# Designing a nanobody against a Rufibacter tibetensis restriction endonuclease

The target is a restriction endonuclease from Rufibacter tibetensis, possibly a single domain of it.

Target sequence: MAKRIRKKEESADPVCALCEREVGFTTLHHLVPREEGGKHGPTAPLCQPCHSTIHLTFTNKELAVLYNSIPALREAEELQKYLHWVRTKRLDKITNRRGKRK

Starting nanobody, numbered sequentially along the chain: QVQLVESGGGLVQAGGSLRLSCTASGRTFNILAMAWFRQAPGKEREFLATVRWGTGKTYYMDSVKGRFTISRDKGKNTVYLQMDSLKPEDTAVYYCTALIRTRGVREYWGQGTQVTVSS

The predicted pose of the binder on its target:
């Protein structure tokens, strides 16, 4: 008798791979951007604030060469202020860009 | 001001091996990573592999994983690409790049070295 995994996501809210908060929604980030050949490579689920921030902070070449893993992104000097902020502030499980400017 | 000079390219038979080198000179105090790209005629430039300068951690694209090995020698400011089990489709100009912390991150590129793999 096999356990059925329910389609509904009530089993757990997704967790952002970068900031590690439980959030209402994630999107997949290609660790090496498509533009640098990563279309079929590994992905990580990120909340919208994290996903937007890394693409506003780094070029595609920087992502491919320097920040092609979640641990590398967490160590990036350019993200430290943001990561301290997002971890010390409670954000809603669902974050949309329009409602979270500031 | 940083210059990157690649060497080690050449002609090799399919199944053979080559080792590329790339030496960085100039203002190289804060190298973050060095990486290899290649470009075959008529194709877009392709990222292959990178090595983090401080930790030595590496990353490989699937197209070369298992056949190519990136390594570095910090004392010589040199990155290497060991290429094994070479195939004709590996024929390309191979470019070295370095990402260096200044005020921001600056990227530097070598002039490239030709690798030709005959069948």
């Amino acid at each position: 008798m096999a356990k059925r995994i329910r389609k509904k996501e009530e089993s757990a809210d997704p967790v952002c791979a970068l900031c590690e908060r439980e959030v209402g929604f994630t999107t997949l980030h290609h660790l090496v951007p498509r533009e640098e050949g990563g279309k079929h490579g590994p992905t990580a689920p990120l909340c919208q604030p994290c996903h937007s921030t890394i693409h506003l902070t780094f070029t595609n070449k920087e992502l491919a060469v320097l920040y092609n893993s979640i641990p590398a992104l967490r160590e990036a000097e350019e993200l430290q202020k943001y990561l301290h902020w997002v971890r010390t502030k409670r954000l809603d499980k669902i974050t949309n860009r329009r409602g979270k400017r500031k | 001001q940083v210059q990157l000079v690649e060497s080690g390219g050449g002609l090799v038979q399919a199944g053979g091996s080559l080792r590329l080198s790339c030496t960085a000179s100039g203002r190289t105090f804060n190298i973050l990573a060095m990486a290899w790209f290649r470009q075959a005629p008529g194709k877009e430039r392709e990222f292959l592999a990178t090595v983090r300068w401080g930790t030595g951690k590496t990353y490989y694209m699937d197209s070369v994983k298992g056949r190519f090995t990136i390594s570095r020698d910090k004392g010589k400011n040199t990155v290497y690409l060991q290429m094994d089990s070479l195939k004709p489709e590996d024929t390309a100009v191979y470019y070295c790049t370095a990402l260096i912390r200044t005020r921001g991150v600056r990227e530097y590129w070598g002039q490239g070295t030709q690798v030709t793999v005959s069948s």

All structures and outcomes here are computed predictions, and none has been tested in the laboratory.

## CDR3 and the target's charged residues

The first design, p.Arg101Ile, has a much lower predicted affinity than the starting nanobody, which serves as the reference. Arg101 in CDR3 forms salt bridges with the target's Glu77 and Glu78. Isoleucine has no charge to offer these carboxylates, which may be why the variant has no reliable modelled placement on the target.

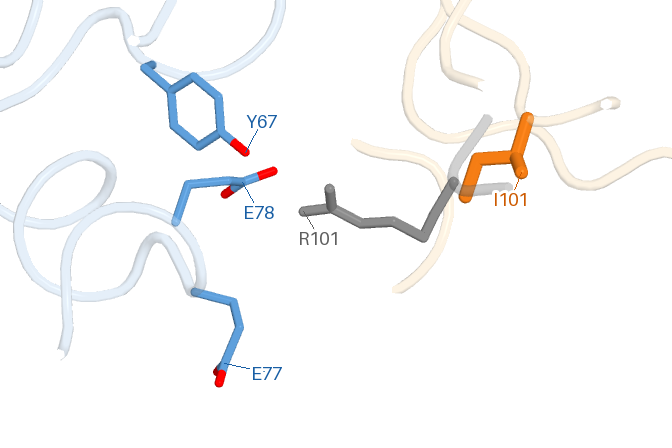
Position 101 in p.Arg101Ile, with the old side chain in gray, the new one in orange, and target Tyr67, Glu77 and Glu78 in blue. Throughout, dashed lines are the polar contacts of just the one model drawn; the description keeps to bonds found in a majority of the models.

The mutation p.Glu107Tyr is expected to reduce affinity sharply. Glu107, also in CDR3, only grazes the target's Lys61, yet with tyrosine the complex becomes uncertain. Lost charge attraction or added bulk could matter, but so light a contact does not explain the size of the effect.

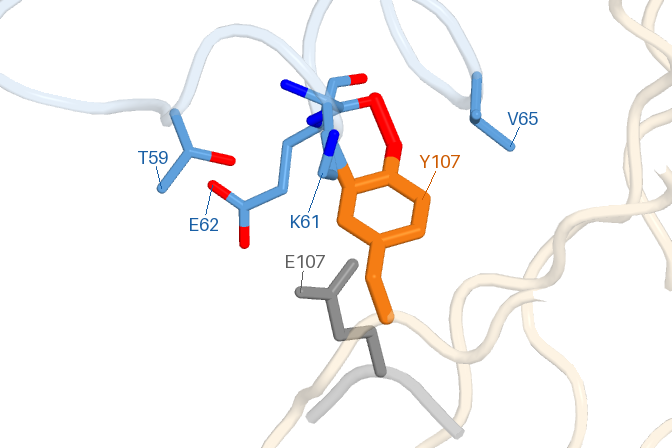
The p.Glu107Tyr mutation beside target Thr59, Lys61, Glu62 and Val65.

## Around the target's Val65 and Leu66

In CDR1, p.Leu32Phe is computed to be strongly unfavorable. The binder's Leu32 rests against the target's Leu66, and phenylalanine leaves no dependable binding arrangement. Both side chains are hydrophobic, so the likely difficulty is the shape of the larger, rigid ring.

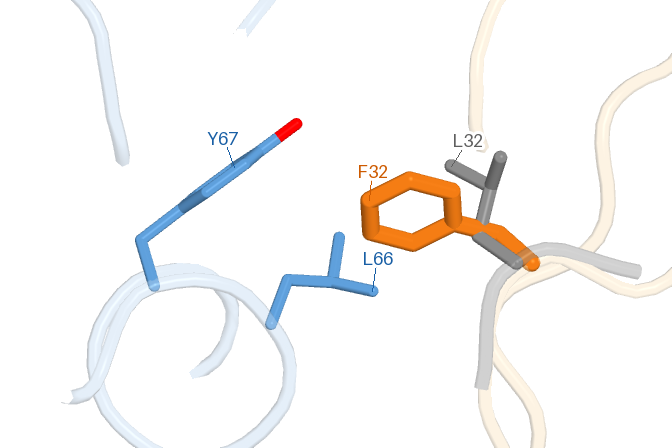
The p.Leu32Phe mutation with target Leu66 and Tyr67.

For p.Thr50Gly, the predicted effect is large and negative. Thr50 in CDR2 both hydrogen-bonds to the backbone of the target's Val65 and packs against that residue. Glycine has no side chain for either role and makes the backbone more flexible. The variant cannot be positioned with confidence.

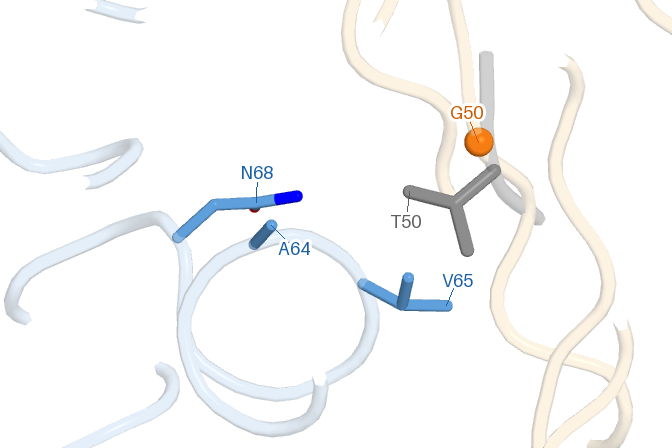
The p.Thr50Gly mutation near target Ala64, Val65 and Asn68.

The double mutation p.Asn30Gly/p.Arg52Lys is expected to enhance affinity. Position 30 in CDR1 makes no persistent target contact with either residue. In CDR2, Lys52 does what Arg52 does, hydrogen-bonding to the backbone of the target's Leu66 and lying against that residue. Framework Phe47 also gains contact with target Val65, suggesting a subtle change in fit. Neither mutation can be credited alone, and both enter the new reference.

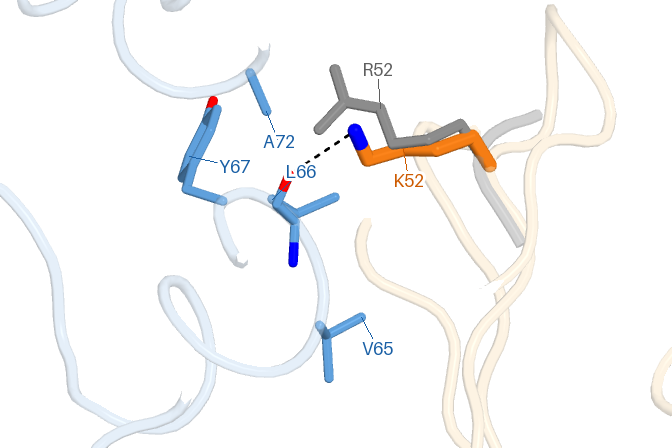
The p.Arg52Lys mutation with target Val65, Leu66, Tyr67 and Ala72.

With p.Leu32Tyr, predicted affinity is far lower. Leucine's contact with target Leu66 gives way to an uncertain complex, just as it does with phenylalanine. Since the outcome is similar with or without a hydroxyl, the aromatic ring itself probably fits poorly here.

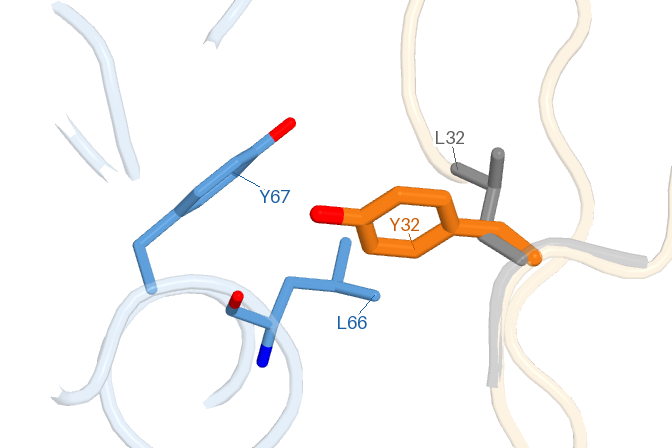
The p.Leu32Tyr mutation with target Leu66 and Tyr67.

The pair p.Thr50Leu/p.Leu99Tyr is computed to be highly unfavorable, and no convincing placement emerges. Leucine at 50 lacks threonine's hydroxyl for bonding to the target's Val65 backbone. Tyrosine at 99 puts a polar-tipped ring where the CDR3 leucine nestles against target Glu62, Val65 and Leu66. Either mutation, or both, could be responsible.

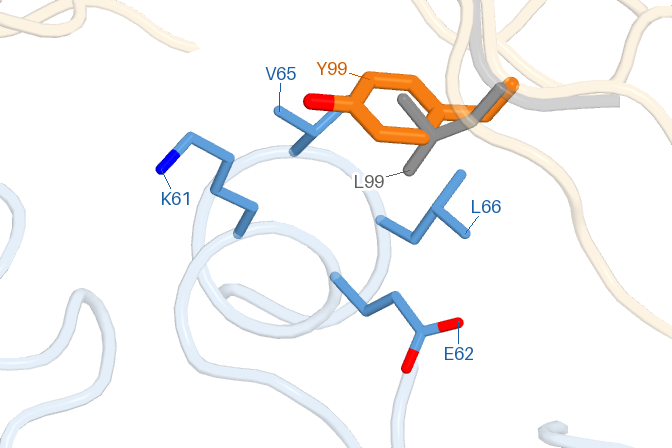
The p.Leu99Tyr mutation among target Lys61, Glu62, Val65 and Leu66.

## The target's glutamates and the Val65 contact

The mutation p.Arg101Asn has a negative predicted effect. The salt bridges to target Glu77 and Glu78 disappear, and Asn101 makes no lasting contact in their place. Asparagine is polar, but probably too short, as well as uncharged, to stand in for arginine.

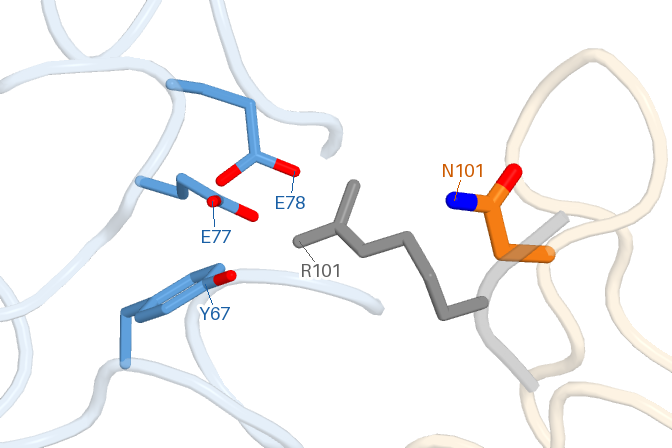
The p.Arg101Asn mutation with target Tyr67, Glu77 and Glu78.

Predicted affinity is much lower for p.Ala35Gly. The methyl group of Ala35 in CDR1 sits against the target's Val65, and without it the binding arrangement is unresolved. Glycine may leave a cavity or loosen the nanobody's own strand.

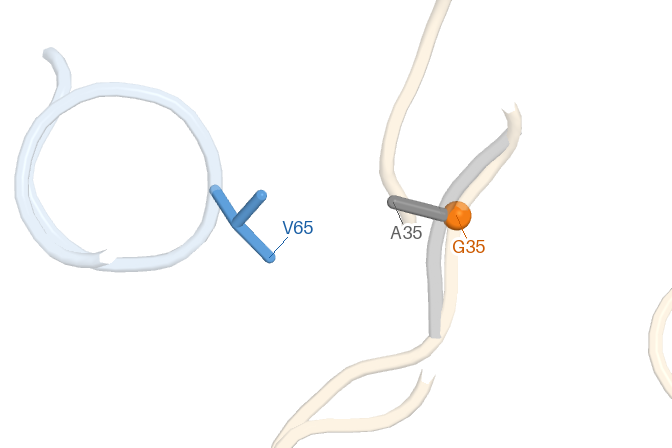
The p.Ala35Gly mutation next to target Val65.

The CDR3 mutation p.Val105Ile is computed to be favorable. In the reference, Val105 touches the target's Glu62 and Leu66, and isoleucine keeps the same partners. Its extra carbon may fill the space more completely while preserving valine's branched shape. Ile105 is carried forward in the new reference.

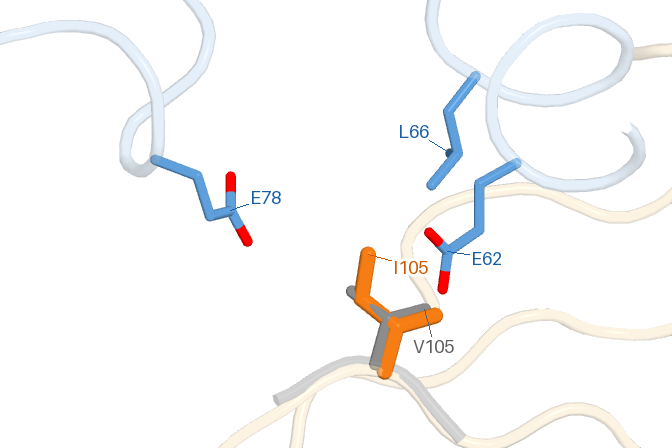
The p.Val105Ile mutation with target Glu62, Leu66 and Glu78.

## The target's loops and acidic patch

In CDR2, p.Tyr59Trp is expected to reduce affinity greatly. The binder's Tyr59 lies against Val32 and Asn68 in the target's loops. Tryptophan keeps these contacts and also reaches target Pro42, so the contacts alone do not explain the loss. Touching more of the target need not mean a better fit.

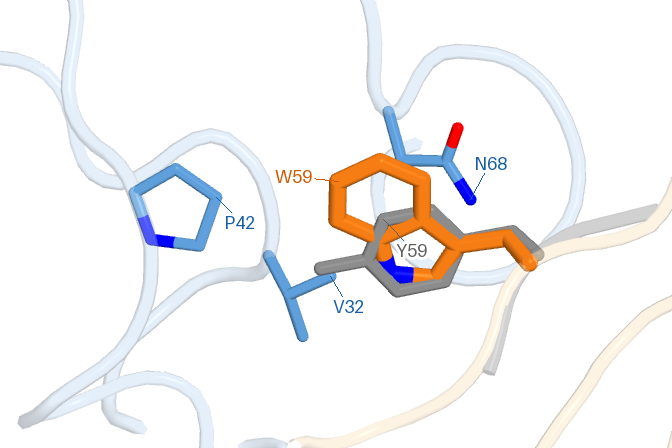
The p.Tyr59Trp mutation with target Val32, Pro42 and Asn68.

For p.Arg101Lys, the predicted effect is strongly negative. Lysine keeps the salt bridge to target Glu78 but loses the one to Glu77. Arginine's broad guanidinium group can span neighboring carboxylates more readily than a single amino group, so charge alone seems insufficient. The contacts do not show why this penalty is larger than that of asparagine, which is measured against an earlier reference.

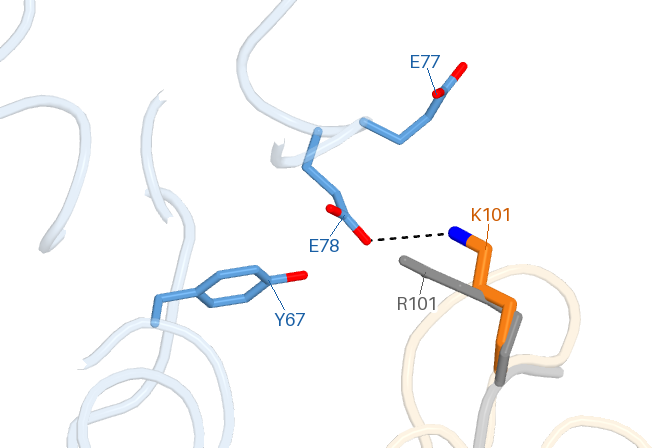
The p.Arg101Lys mutation with target Tyr67, Glu77 and Glu78.

The design p.Tyr59Asn has a far lower predicted affinity. Asparagine still meets target Asn68 but loses tyrosine's contact with target Val32. Elsewhere, the binder's Ile105 loses its packing against target Glu62, hinting at a wider shift. With both a larger and a smaller replacement faring poorly, position 59 appears to need something close to tyrosine's size and shape.

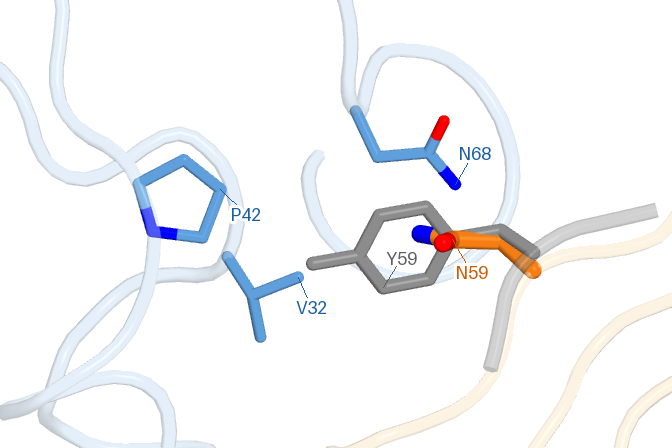
The p.Tyr59Asn mutation with target Val32, Pro42 and Asn68.

## The helical face from Lys61 to Leu66

The mutation p.Ala35Val is computed to be very unfavorable. Alanine's contact with target Val65 is replaced by a complex that cannot be modelled reliably. Valine's branches probably crowd the site. Taken with the glycine result, this suggests a space suited to just a methyl group.

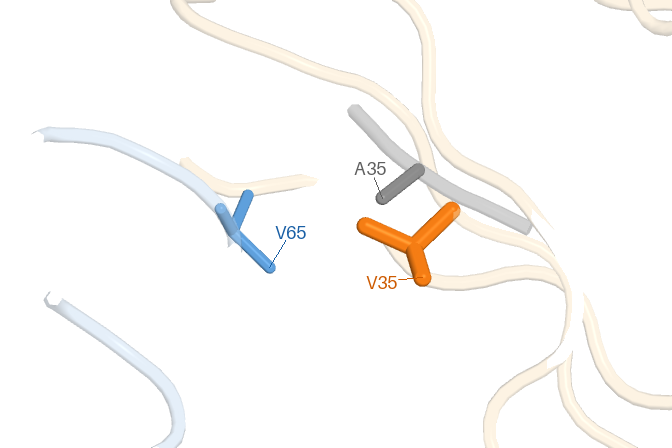
The p.Ala35Val mutation next to target Val65.

A large reduction in affinity is expected from p.Ile105Tyr. Isoleucine fits against target Glu62 and Leu66, whereas the tyrosine variant has no well-defined position on the target. The site seems to accommodate the small step from valine to isoleucine, but not a long ring with a polar tip.

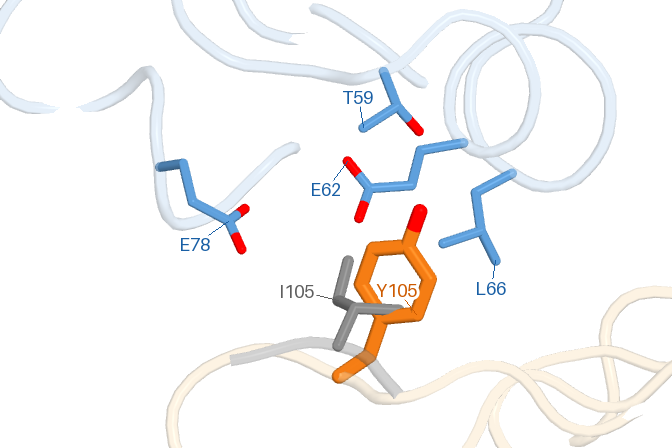
The p.Ile105Tyr mutation with target Thr59, Glu62, Leu66 and Glu78.

With p.Leu99Phe, predicted affinity is higher. Phenylalanine retains leucine's contacts with target Glu62, Val65 and Leu66 and extends to Lys61. Its ring plausibly covers more of the helix, including the nonpolar stems of the charged side chains. The earlier Tyr99 design also alters Thr50, so it cannot show whether a hydroxyl is tolerated on this ring. Phe99 joins the reference.

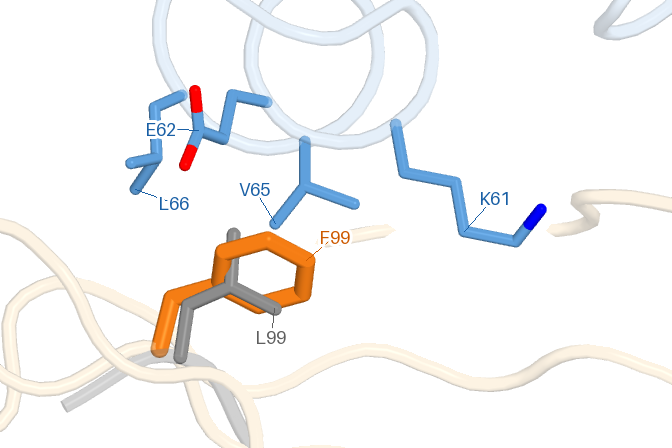
The p.Leu99Phe mutation among target Lys61, Glu62, Val65 and Leu66.

The predicted effect of p.Thr50Ser is negative. Serine keeps a hydroxyl, yet it only brushes target Val65 and Asn68, losing threonine's packing and its hydrogen bond to the Val65 backbone. Threonine's methyl group may both supply contact and hold the hydroxyl in position, which also fits the glycine result.

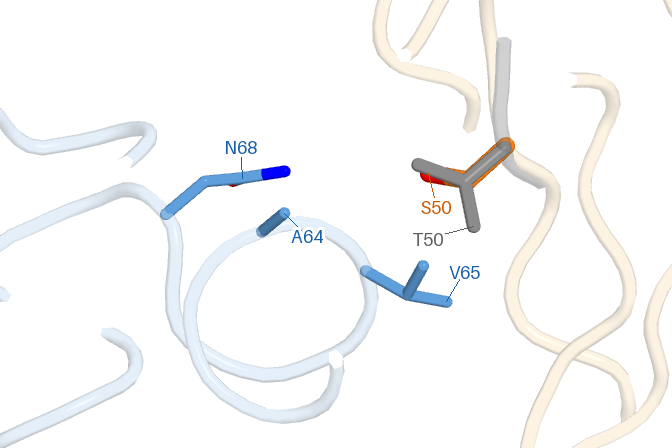
The p.Thr50Ser mutation near target Ala64, Val65 and Asn68.

Repeated on the reference that now carries Phe99, p.Ala35Val is again expected to reduce affinity sharply. Where alanine meets target Val65, valine still yields no trustworthy complex. The change at position 99 apparently makes no room for it.

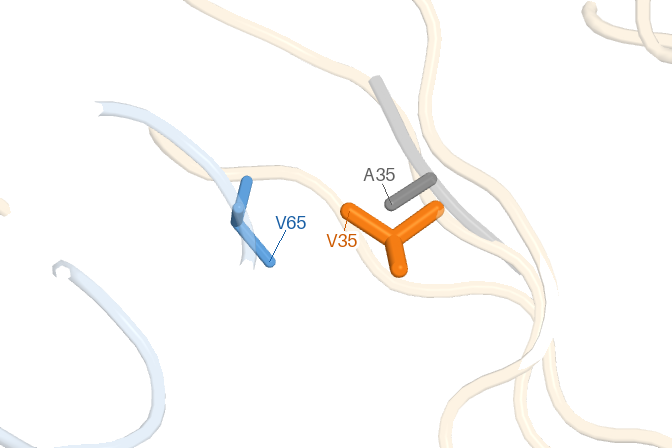
The p.Ala35Val mutation with target Val65.

For p.Ala35Tyr, predicted affinity is much lower. A large aromatic side chain replaces the methyl group facing target Val65, and the binder's placement becomes uncertain. Crowding is the likely cause, as with valine.

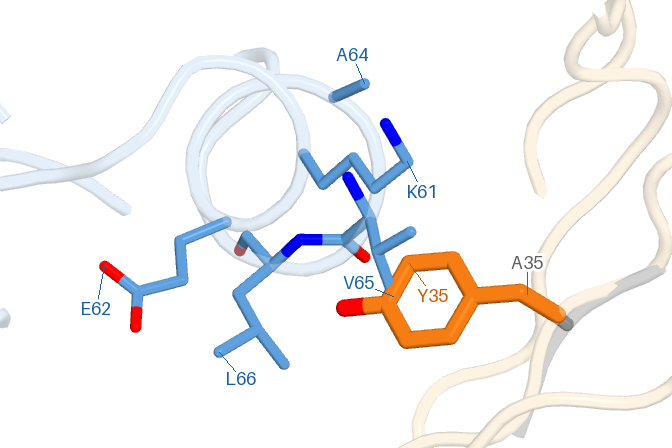
The p.Ala35Tyr mutation with target Lys61, Glu62, Ala64, Val65 and Leu66.

## The interface as a whole

The best design carries p.Asn30Gly/p.Arg52Lys/p.Leu99Phe/p.Val105Ile. Its predicted affinity is far higher than that of the starting nanobody, and its interface is modelled with confidence.

Final sequence: QVQLVESGGGLVQAGGSLRLSCTASGRTFGILAMAWFRQAPGKEREFLATVKWGTGKTYYMDSVKGRFTISRDKGKNTVYLQMDSLKPEDTAVYYCTAFIRTRGIREYWGQGTQVTVSS

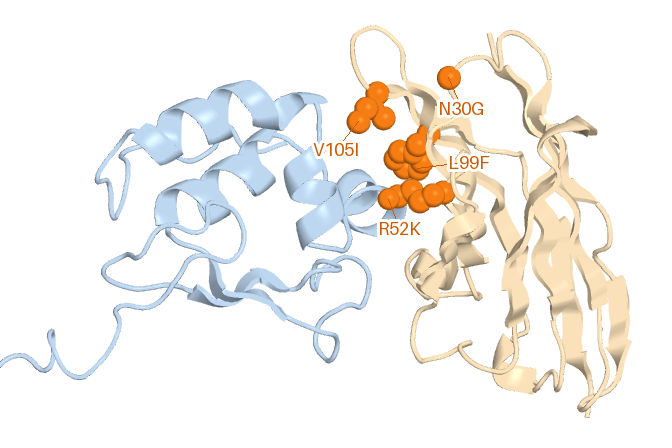
The whole final complex, with the target in pale blue, the binder in pale orange, and side chains that differ from the start as orange spheres.

The predictions favor closely fitted, mostly nonpolar packing around the target's Val65 and Leu66. On the binder, this means leucine at 32, alanine at 35, phenylalanine at 99 and isoleucine at 105. The backbone of those same target residues takes hydrogen bonds from threonine at 50 and from lysine or arginine at 52, with lysine favored only as tested together with Gly30.

Around this center, the target's Glu77 and Glu78 are best met by arginine at 101, and its Val32 and Asn68 by tyrosine at 59. The binder's framework residues Phe37, Phe47, Met61 and Trp109 add further packing, although no design tests them.

The predictions argue against aromatic rings at 32, tyrosine at 105 or 107, and either shrinking or enlarging the side chains at 35 and 59. They also disfavor glycine or serine at 50 and replacing Arg101, even with lysine. Added bulk is favored only in modest, nonpolar steps, at 99 and 105, where the binder already rests on the target's helix.